Biochemist: The site centres on a helix glutamate, with lysines and hydrophobic side chains nearby. The target is antibiotic biosynthesis monooxygenase from Sphingobacteriaceae, and the binder is an antibody Fv, numbered sequentially along each chain.

Target: MMIRLVKMEFEEDKVALFSSIFEKVKPMILKMDGCVDVNLHQDIKNSNIFFTISHWENEAALNVYRDSELFIKTWKKVKPLFKNKAEAWSLSS

Starting design: VH: QVQLVQSGAEVQKPGASVKVSCKASGYTFTDYFINWVRQATGQGLEWMGWMYPDDGRTGYAQKFQGRVTLTRNTSISTAYMELTSLRSEDTAVYYCATLIIDLDLLSYKMAYWGQGTLVTVSS VL: DIQLTQSPSSLSASVGDSVTITCRASQGIYKDLAWYQQRPGKVPEVLIYAASNLESGVPSRFSGSGSGTDFTLTISSLQPEDVATYYCQKYFSSPYTFGQGTRLEIK

Structural biologist: All the structures and binding changes here are computed, not measured. Each trial edits the best design so far.

Biochemist: VH F33 rests against the target's E69 and I72, VH Y52 against I72 and K76, and VL F92 against M28, K31, M32 and L70. Does VH F33V/Y52F with VL F92N make binding less effective?

Structural biologist: Yes, far less, by prediction. No reliable pose emerges. Losing two aromatic rings may cost packing, but the edits can't be separated.

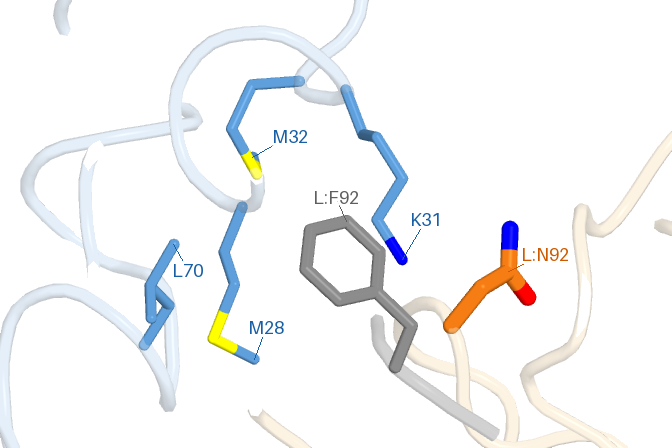
VL F92N overlaid on the earlier pose near M28, K31, M32 and L70, with the old side chain gray, the new orange and target residues blue. The close-ups each come from a single predicted structure, whose polar contacts are dashed; the description keeps to bonds found in a majority of the models.

Biochemist: VH D31 grazes K73 and K76, and VL Y30 lies against K31. Tell me plainly whether VH D31Y/Y52I with VL Y30S helps or harms.

Structural biologist: It harms predicted binding greatly. The placement is uncertain, so no single edit can be blamed.

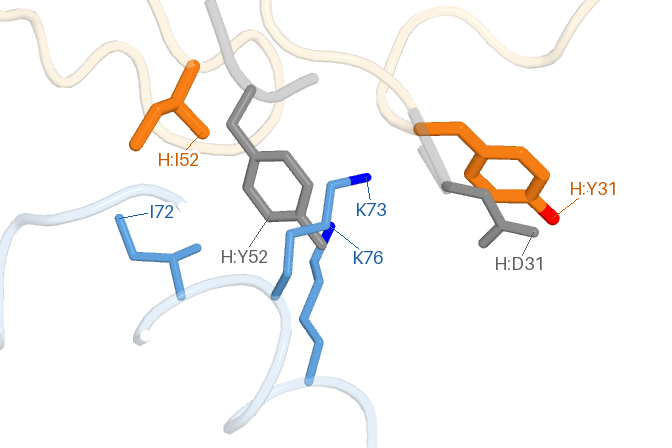
VH D31Y/Y52I near I72, K73 and K76.

Biochemist: Tell me whether VL F92L alone, at the patch around M28, affects binding.

Structural biologist: It seems to: predicted binding weakens sharply, with no dependable pose. Leucine is hydrophobic too, but probably too small to span the patch.

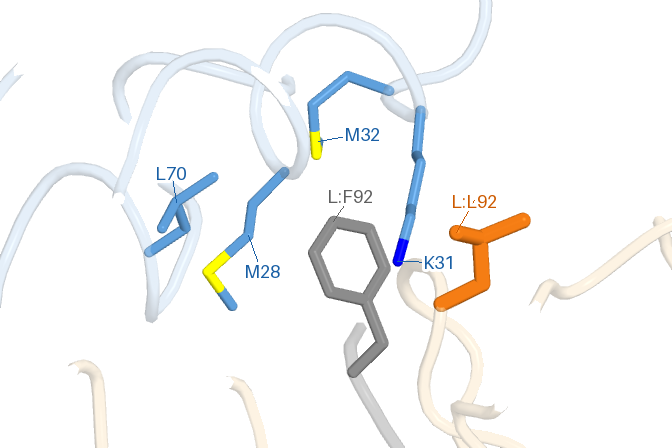
VL F92L beside M28, K31, M32 and L70.

Biochemist: VH D54 forms a salt bridge with K76. Can VH D54N be regarded as beneficial?

Structural biologist: No, it is predicted to be very detrimental, and the pose becomes unclear. Asparagine has nearly the same shape, so the charge probably matters.

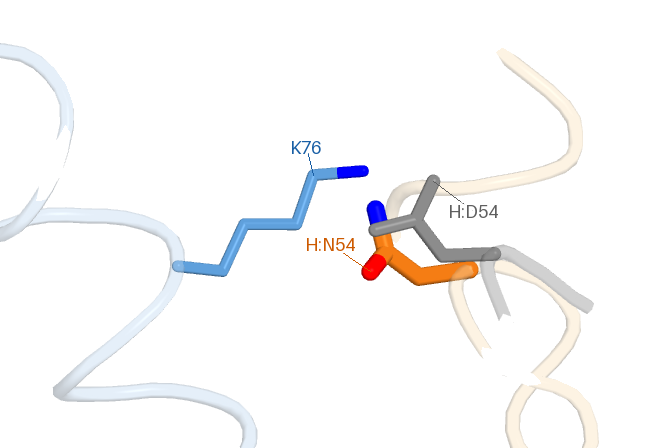
VH D54N near K76, overlaid on the earlier pose.

Biochemist: Would VL Y30F, against K31, hurt the binder's grip?

Structural biologist: No, modelled binding holds steady. The ring still meets K31, suggesting the hydroxyl is dispensable, and VH Y52 gains a hydrogen bond to K76. The edit isn't kept.

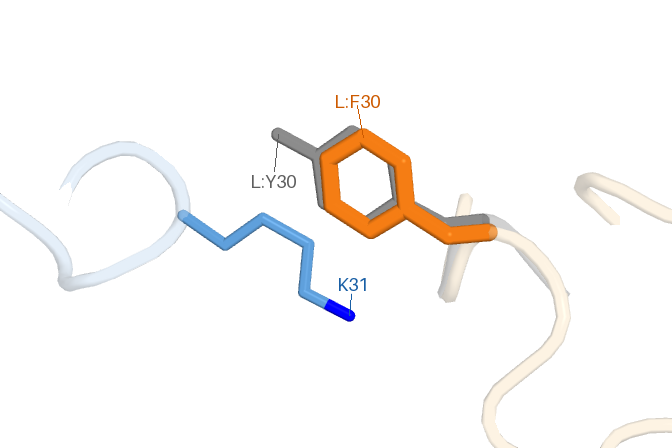
VL Y30F beside K31.

Biochemist: Does VH D54Y, replacing that partner of K76, make binding less effective?

Structural biologist: Yes, far less in the prediction, with no trustworthy pose. Like asparagine, tyrosine lacks the charge for a salt bridge.

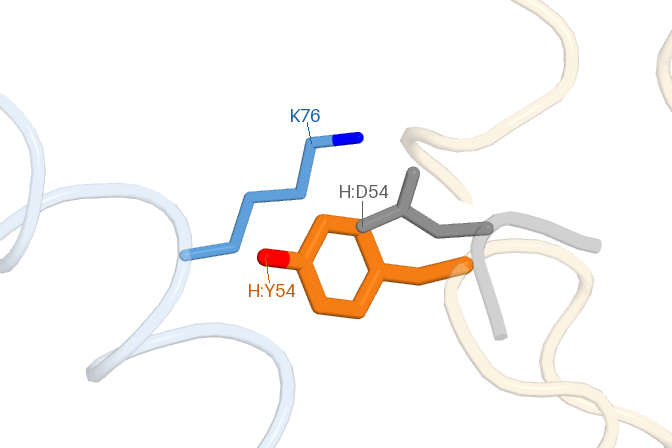
VH D54Y near K76, overlaid on the earlier pose.

Biochemist: Does VH Y52G with VL F92S, removing the rings at I72 and the methionines, help or harm?

Structural biologist: It harms predicted binding severely. No clear pose forms, plausibly because such small residues leave both surfaces uncovered.

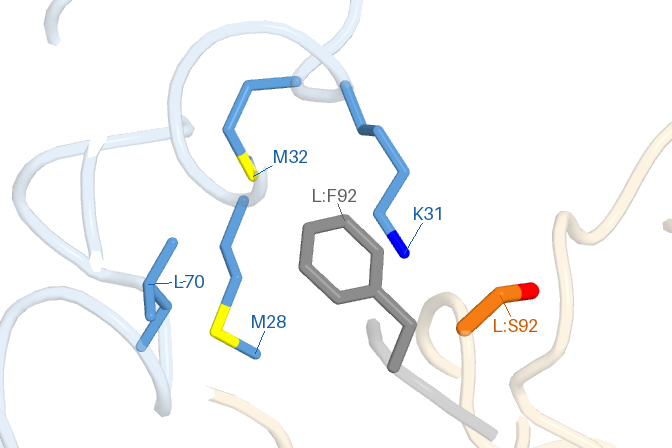
VL F92S near M28, K31, M32 and L70, overlaid on the earlier pose.

Biochemist: VH L106 touches M28, and VL S94's backbone hydrogen-bonds to E69. Does VH F33L/L106N with VL S94F affect binding?

Structural biologist: It seems to: computed binding is much weaker. Without a credible pose, the cause stays open.

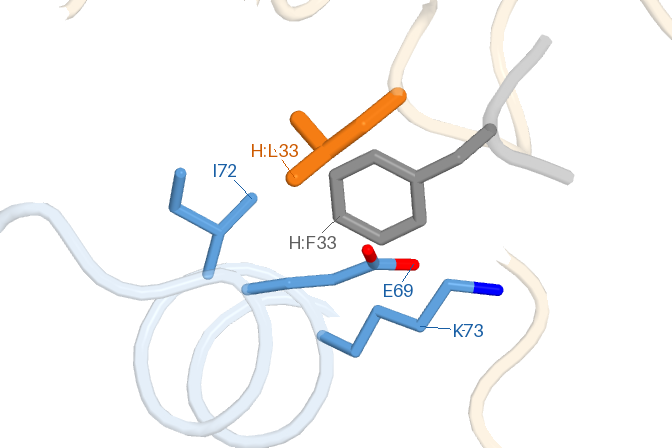
VH F33L near E69, I72 and K73.

Biochemist: VH F33W with VL Y30L/S94D changes contacts with E69, I72 and K31. Is that beneficial?

Structural biologist: No, it is predicted to be highly detrimental, and the pose is unresolved. Tryptophan might crowd the helix, or aspartate repel E69, but neither is tested alone.

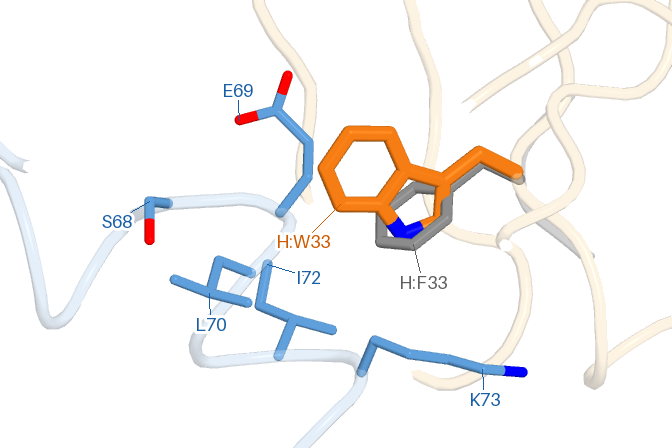
VH F33W near E69, I72 and K73, overlaid on the earlier pose.

Biochemist: VH Y32 makes no steady target contact. Would VH Y32E hurt the grip?

Structural biologist: No, the predicted grip improves greatly. The glutamate forms a salt bridge with K73, which likely explains the gain. This becomes the best design so far.

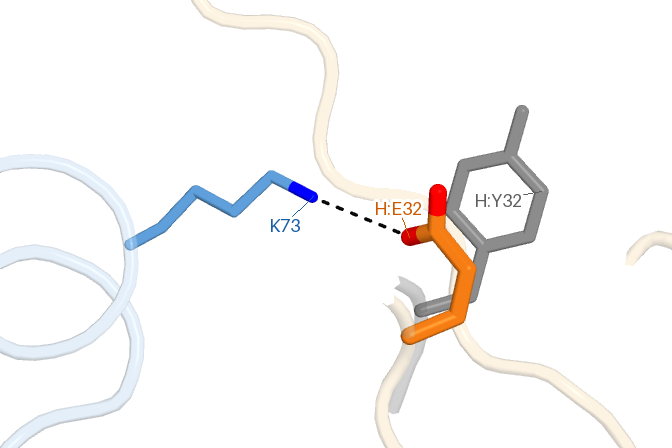
VH Y32E beside K73.

Biochemist: VH Y52 now touches I72, while VL Y91 and S93 have no steady contact. Does VH Y52F with VL Y91L/S93L make binding less effective?

Structural biologist: No, more effective, by prediction, and all three are kept. VH F52 lies against I72 and K76, VH D54 also packs against K76, and VL L93 reaches M32. VL L91 makes no steady contact. Extra hydrophobic packing may be responsible, though no edit earns individual credit.

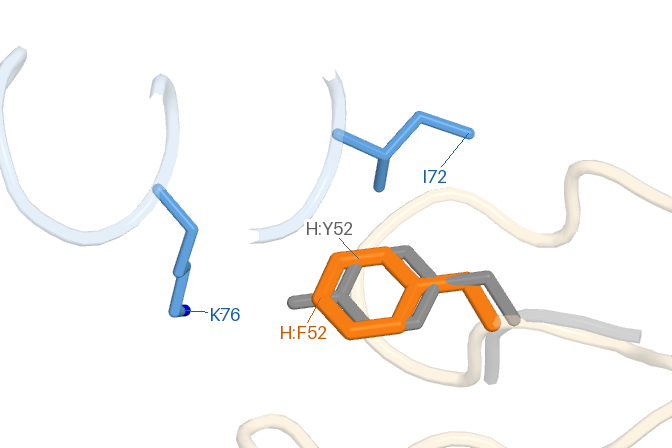
VH Y52F beside I72 and K76.

Biochemist: VH Y108 sits against M28. Does VH Y108W help or harm?

Structural biologist: Neither, really, in the model, so it isn't kept. Tryptophan adds L70, while VH L103 meets T74 and VH D104 pairs with K77. The contacts don't explain why nothing is gained.

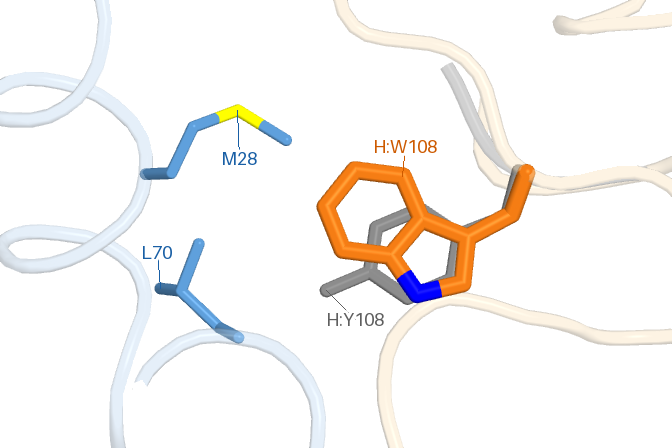
VH Y108W beside M28 and L70.

Biochemist: VH E32 pairs with K73, and VL L93 touches M32. Does reverting them, VH E32Y with VL L93S, affect binding?

Structural biologist: It seems to: predicted binding falls steeply. Both contacts vanish. The earlier single edit suggests the salt bridge accounts for much of the loss.

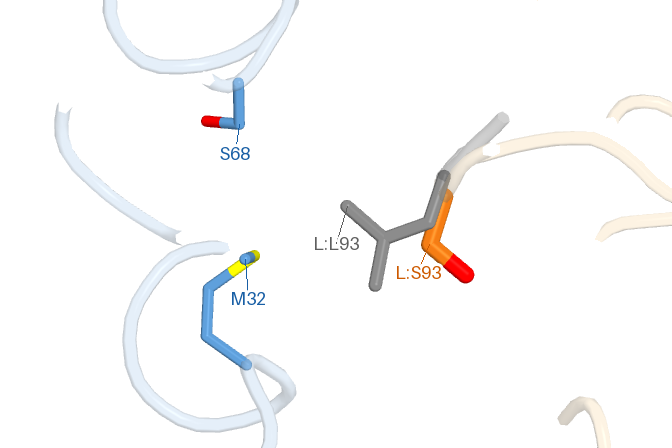
VL L93S near M32 and S68.

Biochemist: Is VH Y108H with VL L93I, at M28 and M32 respectively, beneficial?

Structural biologist: No, it is predicted to be inconsequential, and isn't kept. Histidine only brushes M28, while isoleucine still covers M32. The T74 and K77 contacts appear again, and VL S94's backbone bonds to E69. Both positions seem to allow some variation.

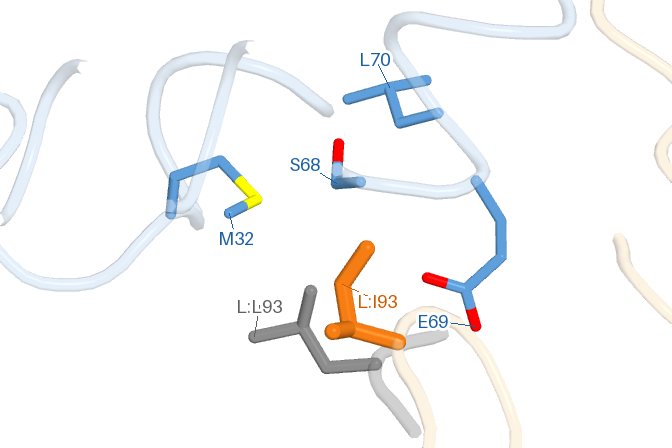
VL L93I near M32, E69 and L70.

Biochemist: VL Y96 touches and hydrogen-bonds to E69, and VL F92 covers the methionine patch. Would VL F92W/Y96W hurt the grip?

Structural biologist: Yes, it is expected to weaken binding. VL W92 keeps the same partners, but VL W96 touches E69 without the hydrogen bond. That loss is a plausible cause, though the added bulk could contribute.

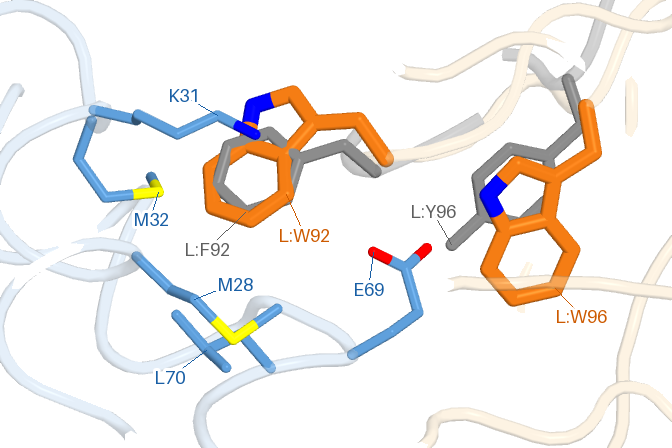
VL F92W/Y96W beside M28, K31, M32, E69 and L70.

Biochemist: VH L105 has no steady contact, and VH L106 lies against K24 and M28. Does VH L105E/L106Q make binding less effective?

Structural biologist: No, more effective, as modelled, and both are kept. VH Q106 still touches M28 and hydrogen-bonds to K24's backbone, although VH D104 loses its salt bridge with K24. VH E105 makes no steady contact. The new bond may help, as may extra negative charge near the lysines.

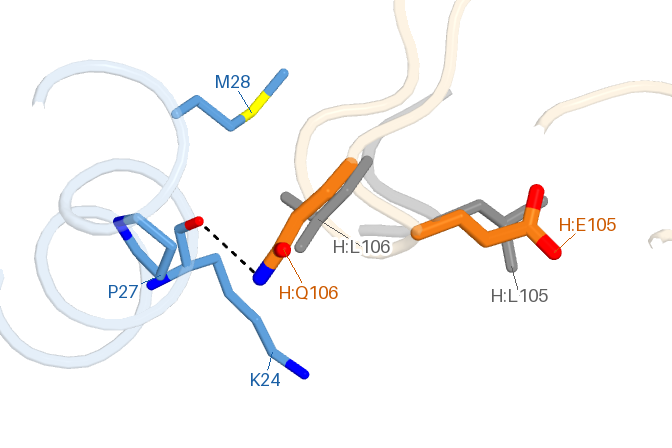
VH L105E/L106Q near K24, P27 and M28.

Biochemist: VH L103 packs against V25 and K73, and VL S94 hydrogen-bonds to E69. Does VH L103D with VL F92W/S94H help or harm?

Structural biologist: It harms predicted binding greatly. VH D103 trades its old partners for K24 and a salt bridge with K77. VL W92 keeps its contacts, and VL H94 touches and bonds to E69. VH D104 regains K24, and VH T30's backbone bonds to K76. Lost hydrophobic packing may outweigh all that, but the edits aren't separated.

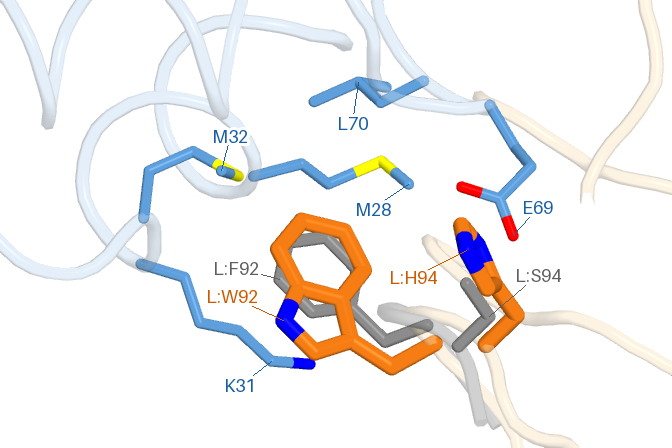
VL F92W/S94H beside M28, K31, M32, E69 and L70.

Biochemist: Which design is best overall?

Structural biologist: The one carrying VH Y32E/Y52F/L105E/L106Q and VL Y91L/S93L. It is predicted to bind far better than the start, with a confidently modelled interface.

Final design: VH: QVQLVQSGAEVQKPGASVKVSCKASGYTFTDEFINWVRQATGQGLEWMGWMFPDDGRTGYAQKFQGRVTLTRNTSISTAYMELTSLRSEDTAVYYCATLIIDLDEQSYKMAYWGQGTLVTVSS VL: DIQLTQSPSSLSASVGDSVTITCRASQGIYKDLAWYQQRPGKVPEVLIYAASNLESGVPSRFSGSGSGTDFTLTISSLQPEDVATYYCQKLFLSPYTFGQGTRLEIK

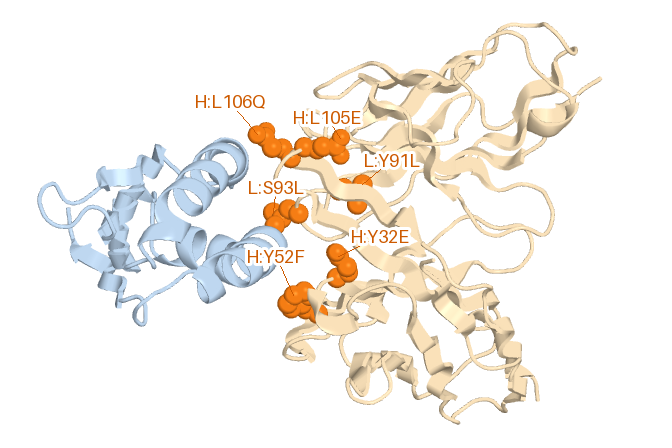
The final complex, target pale blue and binder pale orange, with side chains that differ from the start as orange spheres.

Biochemist: So what does this target want from a binder?

Structural biologist: The predictions favor acids facing its lysines, most clearly VH E32 at K73 and VH D54 at K76. VH D31 and VL D32 also pair with K76 and K31. Its E69 takes hydrogen bonds from VH W50, VL S94 and VL Y96.

They also favor hydrophobic cover: VL F92 across M28, K31, M32 and L70, leucine or isoleucine at VL 93 on M32, rings at VH 33 and 52 on I72, and VH L103 on V25. Glutamine at VH 106 suits K24's backbone. Evidence for these is firmest at VL F92, since the others changed only in combinations.

Avoid shrinking VL F92 or neutralizing VH D54, and be wary of losing the VL Y96 hydroxyl or putting charge at VH 103. Extra contacts alone don't guarantee better predicted binding.